The target is a bacterial histidine kinase.

Target sequence: MLKKILIVDDSPVARLILKKCLPQDRDFTFLDAGNGQEGVEIFEKENPDLVFMDLTMPVMNGMQALEIIKKKNNNALVIVVTADIQSKSLMEVAKLGALMVLKKPPTQEKAEKAIRKAEEAFSERGSI

Starting binder sequence: MTPAQQAEFDALDREFSRLRRELLALDPRAEKIEVVKNFPDMIAYFRANPGFFDPEDLLEVTRNGIAEVKALIAAASQ

Folding the sequences together gives this model.
């Protein structure tokens, strides 16, 4: 069951907004990171079930953090969260294996869809 | 994607393709500009991978790409 969620964003307000949009009828445990490097370190230490990764510049190299996480665990579930929607960025995150992209600011409806997609992917991989 | 959203996406895809061809006829070097280079692959990816991005956000990105190419055509036509 998907439970441990890492949120990587340099804005504490953005992290709070996302948490409030996620389904409240789940028993989630949240981990916070303020940059991509911290996100990678927490990913290694805590092995979260899902990562929300901010991509907005100058957030420390969210693309690089995504690449590192997927190399460490090709099955890692990473949802990119970004305010800036450009075709280059969308194609790069697709190539790196992101599960999906969520536009900032999230709405409750879009965050619920994102969680359902992550739960489906999590259950298909089996628990380890 | 609803049937209405799909119809709009298909229409925007056709318009983008037409504008892209027009731009490249005016300036072949525009092929290396990011919106010109990446949009066809992006559209193909989203058709193959429903649910990777929200349909309304995809329509917005596509409309913005069209506006960007129109601006490039205007600049190349001076």
């Amino acid at each position: 069951m998907l439970k441990k969620i890492l949120i990587v964003d340099d804005s504490p307000v953005a992290r709070l907004i996302l948490k409030k949009c996620l389904p409240q009828d789940r028993d989630f445990t949240f981990l916070d990171a303020g940059n991509g490097q911290e996100g990678v370190e927490i990913f290694e230490k805590e092995n979260p079930d899902l990562v929300f990764m901010d991509l907005t510049m100058p957030v420390m190299n969210g693309m690089q953090a995504l690449e590192i996480i997927k190399k460490k665990n090709n099955n890692a579930l990473v949802i990119v969260v970004t305010a800036d929607i450009q075709s280059k960025s969308l194609m790069e995150v697709a190539k790196l294996g992101a599960l999906m992209v969520l536009k900032k600011p999230p709405t409750q409806e879009k965050a619920e869809k994102a969680i359902r997609k992550a739960e489906e992917a999590f259950s298909e991989r089996g628990s380890i | 994607m609803t049937p209405a959203q799909q119809a709009e996406f298909d229409a925007l895809d056709r318009e983008f393709s037409r504008l892209r061809r027009e731009l490249l006829a005016l300036d072949p070097r525009a092929e290396k500009i990011e919106v010109v280079k990446n949009f066809p692959d992006m559209i193909a990816y989203f058709r193959a991978n429903p649910g990777f991005f929200d349909p309304e956000d995809l329509l917005e990105v596509t409309r913005n790409g069209i506006a960007e190419v129109k601006a490039l055509i205007a600049a190349a036509s001076q």

Every structure and effect on binding described here comes from a prediction model, so each is a plausible estimate and none is a measurement.

The first mutant puts tyrosine in place of the binder's Asn38, which lies against the target's Ser87 and Lys88, and tryptophan in place of Phe52, a loop residue touching the target's Ala94, Leu99, Met100 and Val101. Predicted binding is improved, and this mutant becomes the incumbent, the design to beat. Tyr38 keeps the same neighbours. Trp52 retains a backbone hydrogen bond with the target's Val101, trades Leu99 for Leu90 and Val93, and hydrogen-bonds to the backbone of Ala98. The larger ring and its NH plausibly suit this hydrophobic patch, though either change could be responsible.

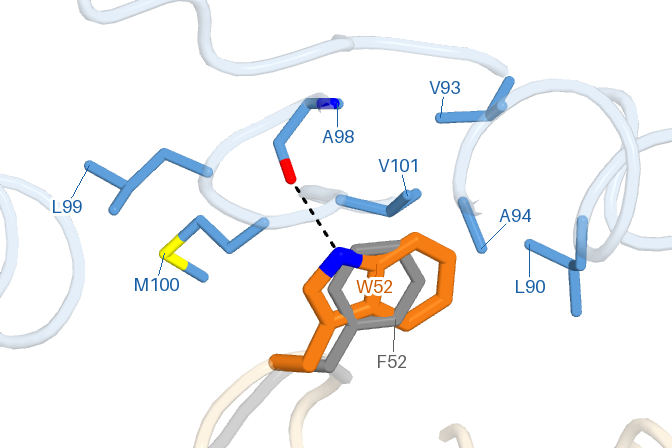
Tryptophan (orange) in place of Phe52 (gray), with the target's Leu90, Val93, Ala94, Ala98 and Val101 in blue. Dashes in these pictures mark polar contacts in a single prediction; the description keeps to bonds found in a majority of the models.

Next come valine in place of Tyr45, which meets the target's Met91 and Ala94 from the binder's third helix, and leucine in place of Trp52 on the hydrophobic patch. Predicted binding is much weaker. Val45 reaches only Met91, and Leu52 loses the target's Leu90, Val93 and Ala98. Both smaller side chains probably leave nonpolar surface uncovered.

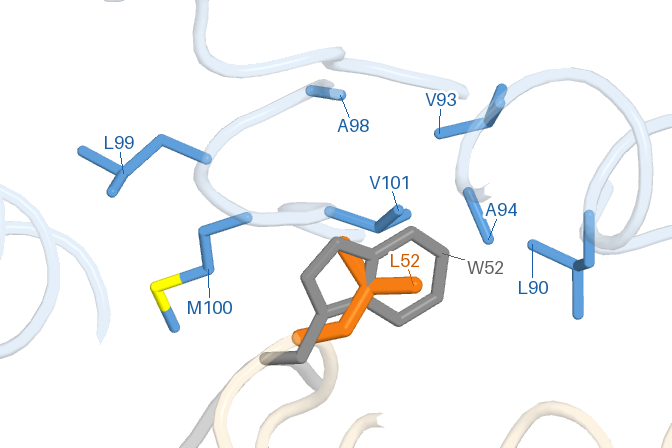
Leucine in place of Trp52, beside the target's Leu90, Val93, Ala94 and Val101.

Leucine in place of Trp52 is now paired with aspartate in place of Tyr38, which rests on the target's Ser87 and Lys88. This is a far poorer predicted binder. The model cannot place it reliably, so there are no contacts to explain the result, although removing two aromatic rings is a plausible cause.

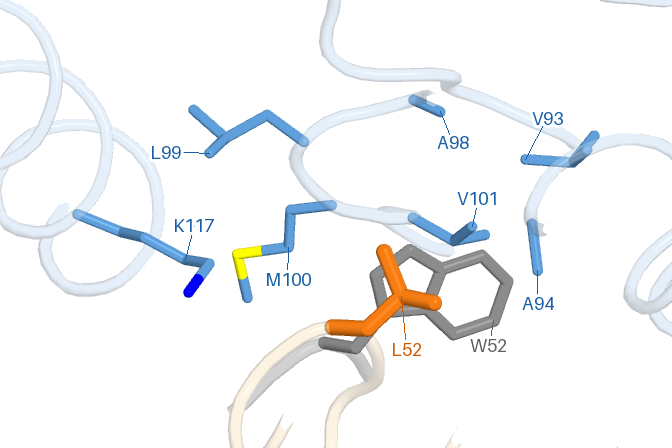
Leucine in place of Trp52, with the target's Val93, Ala94, Met100 and Val101.

Another mutant has asparagine in place of Tyr38, beside the target's Ser87 and Lys88, and tyrosine in place of Phe53, a loop residue touching the target's Ile85 and Val101. Predicted binding is greatly reduced. Asn38 only grazes the target, and Tyr53 keeps just Val101. The cost may lie in the missing ring at 38, a hydroxyl among nonpolar neighbours at 53, or both.

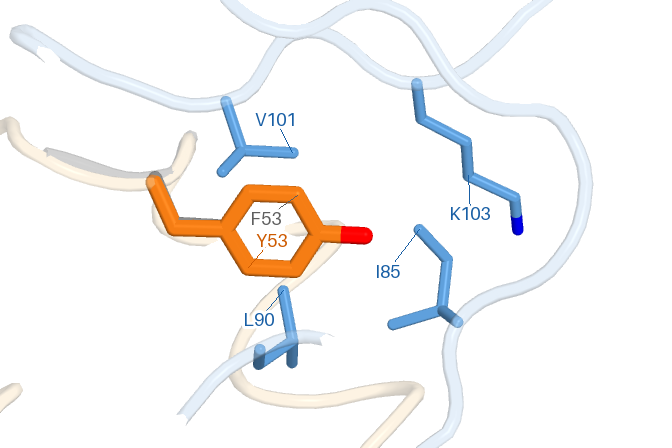
Tyrosine in place of Phe53, near the target's Ile85, Leu90, Val101 and Lys103.

In the third helix, asparagine goes in place of Val35, which brushes the target's Ser87, and threonine in place of Phe39, which sits against it. The pair is predicted to impair binding severely. Asn35 has no lasting contact, Thr39 scarcely reaches Ser87, and the binder's Glu34, Tyr38 and Tyr45 each lose an interaction. Two polar replacements may unsettle how this helix sits.

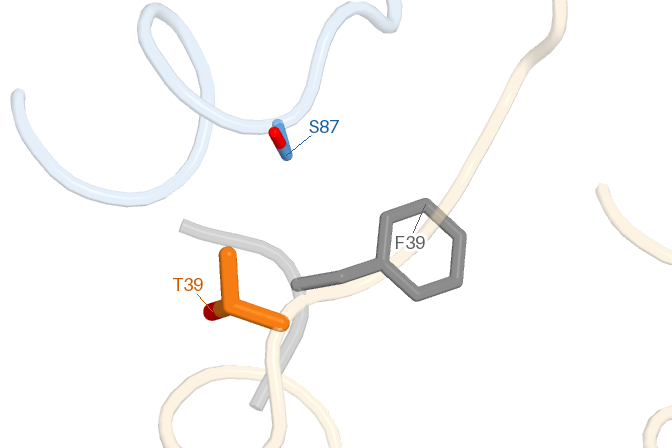
Threonine in place of Phe39, next to the target's Ser87.

Alanine in place of Leu26, a first-helix residue with no stable target contact, accompanies aspartate in place of Tyr38, on the target's Ser87 and Lys88. Predicted binding is far weaker. Ala26 also stays off the target, while Asp38 only skims it. Lost ring packing probably matters, and trimming Leu26 might also loosen the binder's fold.

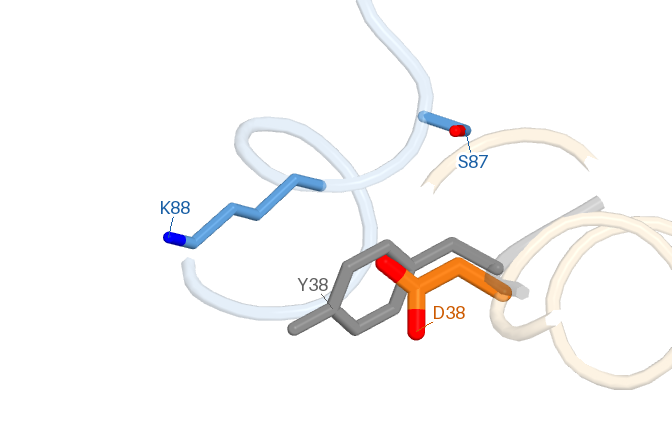
Aspartate in place of Tyr38, facing the target's Ser87 and Lys88.

The next mutant carries aspartate in place of Glu34, which forms a salt bridge with the target's Lys88, and leucine in place of Met42, which touches the target's Ser87 and Met91. It is a better predicted binder, and both changes enter the incumbent. Asp34 still touches Lys88 but without the bridge, while Leu42 adds the target's Leu90. Branched leucine may fit the target helix more snugly, though its effect is not isolated.

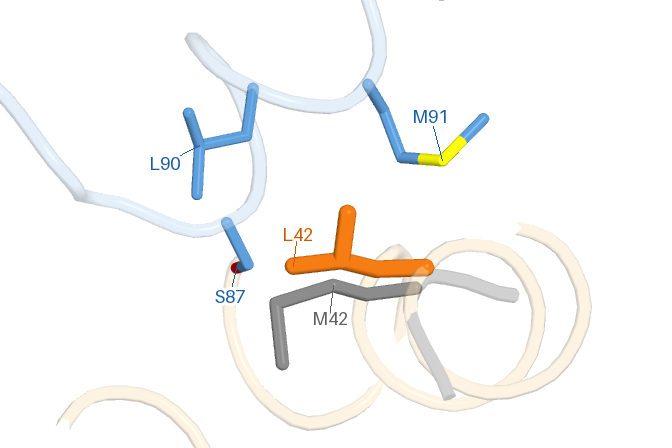
Leucine in place of Met42, with the target's Ser87, Leu90 and Met91.

Aspartate goes in place of Phe53, which in this incumbent leans on the target's Val101. Predicted binding is sharply reduced. Asp53 hardly meets Val101, and the binder's Asp54 and Glu56 lose their salt bridges to the target's Lys110. A carboxylate is costly to bury against nonpolar surface, and it probably disturbs the already acidic stretch that follows.

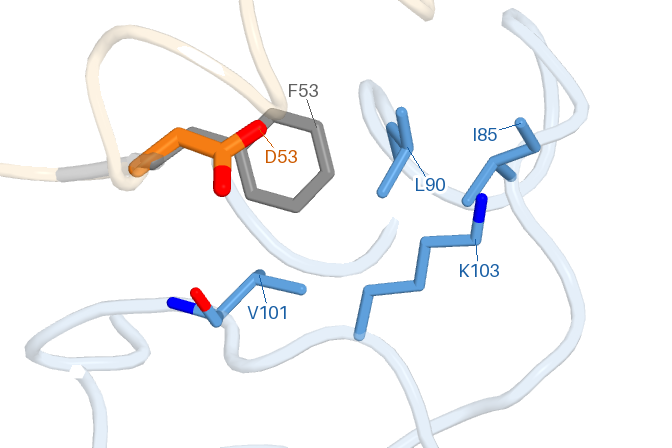
Aspartate in place of Phe53, near the target's Ile85, Leu90 and Val101.

Alanine in place of Asp41, which touches the target's Met91, comes with threonine in place of Asp54, a loop residue bridging to the target's Lys110 and Lys113. The result is a poorer predicted binder. Ala41 keeps Met91, and Thr54 touches both lysines but cannot pair with their charges. The binder's Glu56 also loses Lys110 and sits near the target's Glu109, so poorer charge matching is a likely cause.

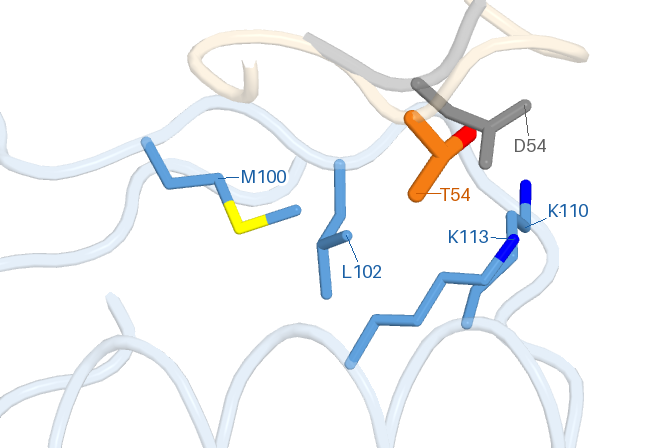
Threonine in place of Asp54, beside the target's Lys110 and Lys113.

Aspartate in place of Tyr38 is then tried alone, removing the ring from the target's Ser87 and Lys88. Predicted binding is weaker. Asp38 makes only glancing contact with those residues and Met91. Even with a lysine nearby, a short acid apparently cannot replace the broad surface of tyrosine.

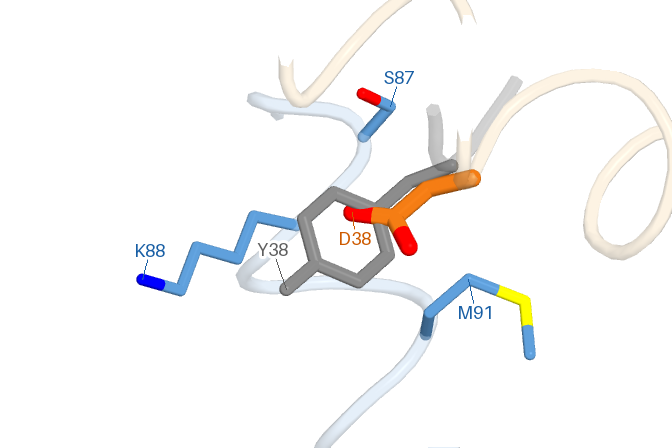
Aspartate in place of Tyr38, with the target's Ser87, Lys88 and Met91.

A further mutant has alanine in place of Leu42, which covers the target's Ser87, Leu90 and Met91, and asparagine in place of Phe53, on the target's Val101. Together they are predicted to impair binding greatly. No dependable bound arrangement emerges, so the loss of two hydrophobic side chains is an explanation from chemistry alone.

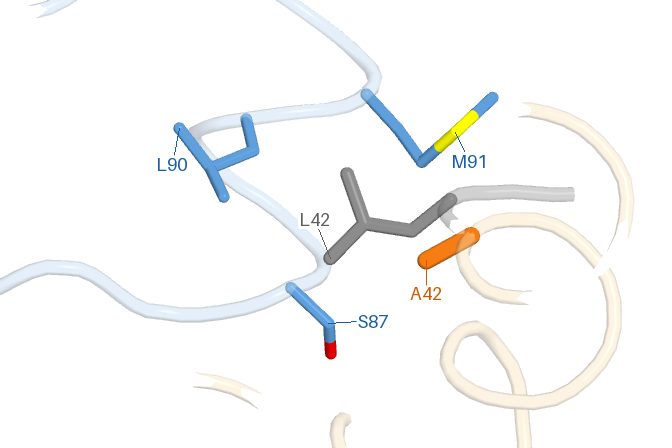
Alanine in place of Leu42, with the target's Ser87, Leu90 and Met91.

Aspartate in place of Phe53, over the target's Val101, returns alongside lysine in place of Glu56, a fourth-helix residue salt-bridged to the target's Lys110. Predicted binding is much reduced, and the binder's position is too uncertain to read contacts from. Asp53 is already damaging alone, and Lys56 may add repulsion from Lys110.

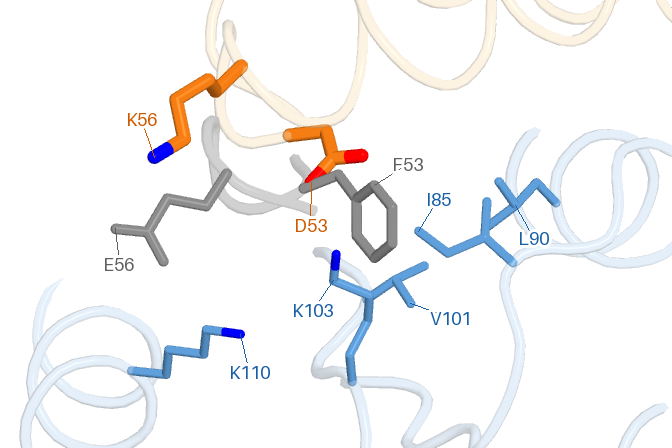
Aspartate in place of Phe53 and lysine in place of Glu56, with the target's Val101, Lys103 and Lys110.

Methionine goes in place of Phe39, which lies against the target's Ser87. Predicted binding is stronger, and the change is carried forward. Met39 only brushes Ser87, but the binder's Tyr38 now also reaches the target's Met91. The direct contacts do not explain the gain; a flexible nonpolar side chain may let the helix settle better.

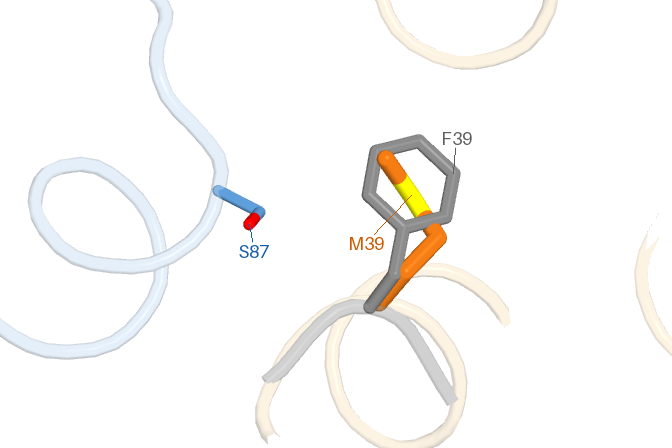
Methionine in place of Phe39, next to the target's Ser87.

Phenylalanine in place of Trp52, on the patch around the target's Ala94, is combined with glutamine in place of Val61, which touches the target's Ile85 and Leu90 from the fourth helix. This mutant is a poorer predicted binder. Phe52 regains the target's Leu99 but gives up Leu90, Val93 and the Ala98 hydrogen bond. Gln61 bonds to the backbone of Ile85 and loses Leu90. The new bond seemingly cannot repay these losses.

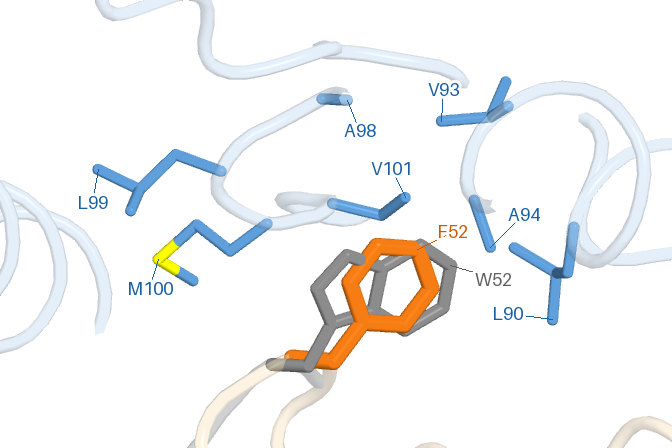
Phenylalanine in place of Trp52, among the target's Leu90, Val93, Ala98 and Leu99.

Glutamine in place of Asp41, beside the target's Met91, comes with methionine in place of Phe53, which now touches the target's Ile85, Val101 and Lys103. Predicted binding is essentially unchanged, so the incumbent stays. Gln41 keeps Met91, and Met53 lies against the target's Ile85 and Leu90. One set of hydrophobic contacts appears to substitute for another.

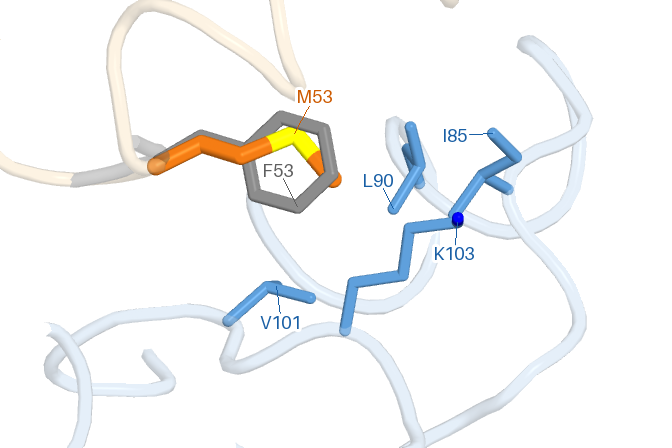
Methionine in place of Phe53, with the target's Ile85, Leu90, Val101 and Lys103.

Leucine alone goes in place of Phe53, amid the same target residues, Ile85, Val101 and Lys103. Predicted binding is about the same, and the change is not kept. Leu53 touches only Val101, which suggests that nonpolar character matters more here than an aromatic ring or its exact contacts.

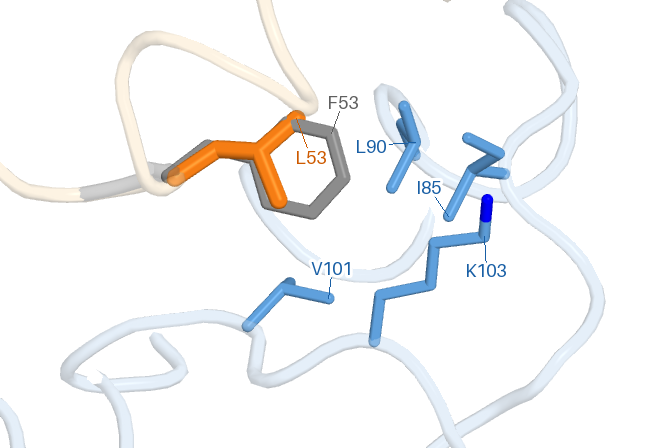
Leucine in place of Phe53, near the target's Ile85, Val101 and Lys103.

Glutamate goes in place of Leu42, which faces the target's Ser87, Leu90 and Met91. Predicted binding is far weaker. Glu42 hydrogen-bonds to Ser87 and keeps Met91 but loses Leu90. Partly burying a charge probably costs much more than the hydrogen bond returns.

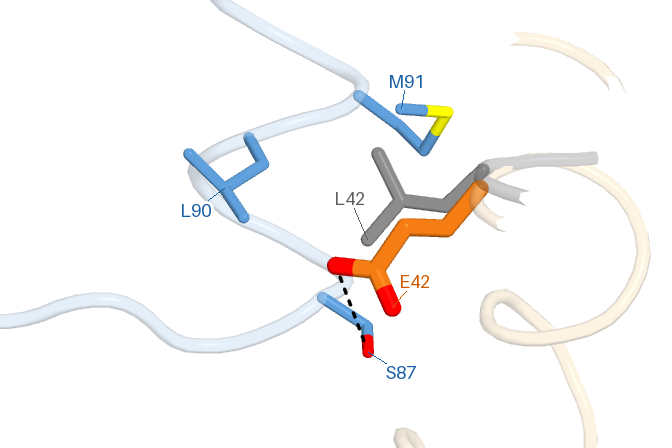
Glutamate in place of Leu42, facing the target's Ser87, Leu90 and Met91.

Glutamine in place of Met39, which grazes the target's Ser87, is paired with methionine in place of Leu42, on the target's Ser87, Leu90 and Met91. The combination is predicted to impair binding. Both positions keep their neighbours, so local contacts explain little, although the binder's Asp54 and Glu56 each lose a salt bridge. Polarity at 39 or a looser fit at 42 may shift the binder.

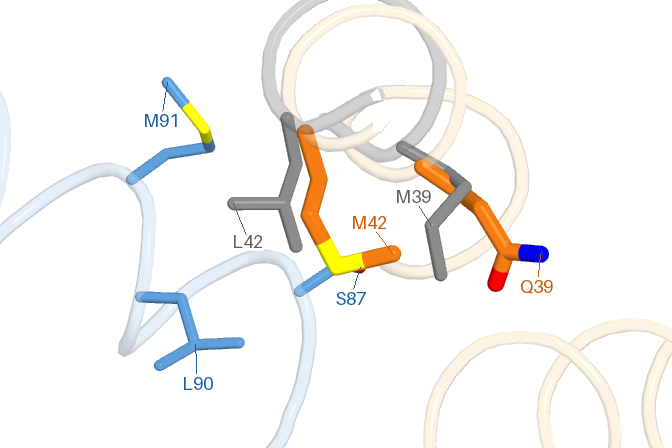
Methionine in place of Leu42 and glutamine in place of Met39, with the target's Ser87, Leu90 and Met91.

Glutamate in place of Tyr38, which spans the target's Ser87, Lys88 and Met91, comes with methionine in place of Tyr45, on the target's Ala94. Predicted binding is reduced. Both new residues keep those partners, while salt bridges from the binder's Asp54 and Glu56 are lost. Flexible chains may cover the target helix less well than rings, but the two changes cannot be separated.

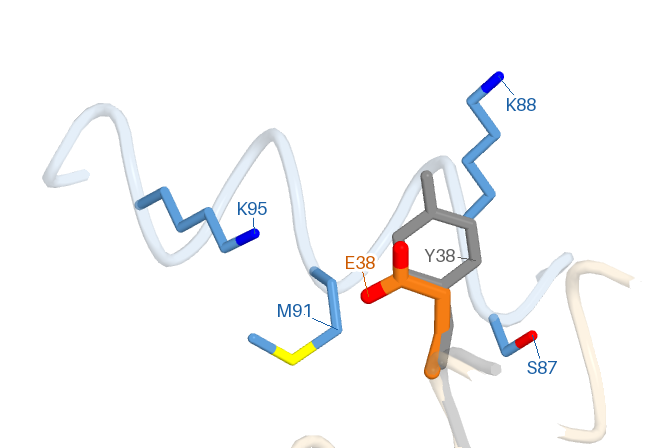
Glutamate in place of Tyr38, beside the target's Ser87, Lys88 and Met91.

The best design overall is the incumbent carrying Asp34, Tyr38, Met39, Leu42 and Trp52. It is a far better predicted binder than the start, and its interface is modelled with confidence.

Final binder sequence: MTPAQQAEFDALDREFSRLRRELLALDPRAEKIDVVKYMPDLIAYFRANPGWFDPEDLLEVTRNGIAEVKALIAAASQ

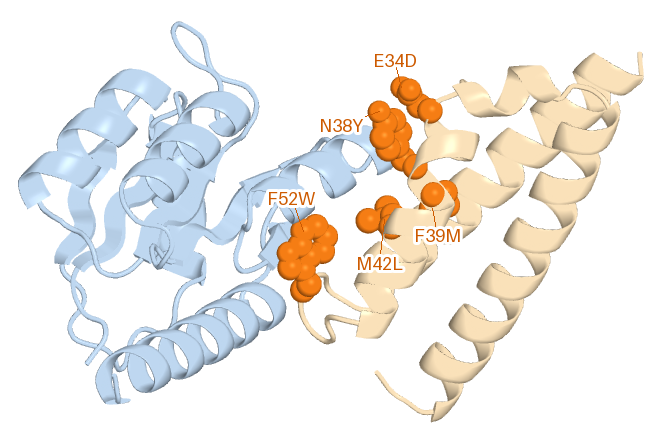
The final complex, with the target pale blue, the binder pale orange, and side chains that differ from the start as orange spheres.

Against this target, the predictions favor a hydrophobic centre with an acidic edge. On the binder's third helix, they favor tyrosine at 38 and leucine at 42, covering the target helix from Ser87 to Met91, with methionine at 39 in what seems a supporting role. The best design also keeps Tyr45 and Val61, although neither is tested alone. In the loop, tryptophan is preferred at 52, where it spans the target's helix and strand and hydrogen-bonds to the backbone of Ala98 and Val101, though all evidence there comes from paired changes. Position 53 needs a sizeable nonpolar side chain, with phenylalanine, leucine and probably methionine serving about equally. At the edge, the binder's Asp54, Glu56, Asp57 and Glu60 complement the target's Lys103, Lys110 and Lys113.

The predictions argue against acids at 38, 42 and 53, and less directly against smaller residues at 52, polar ones at 39, and removing the negative charges that face the target's lysine cluster. A new hydrogen bond is not expected to make up for lost hydrophobic packing at the centre.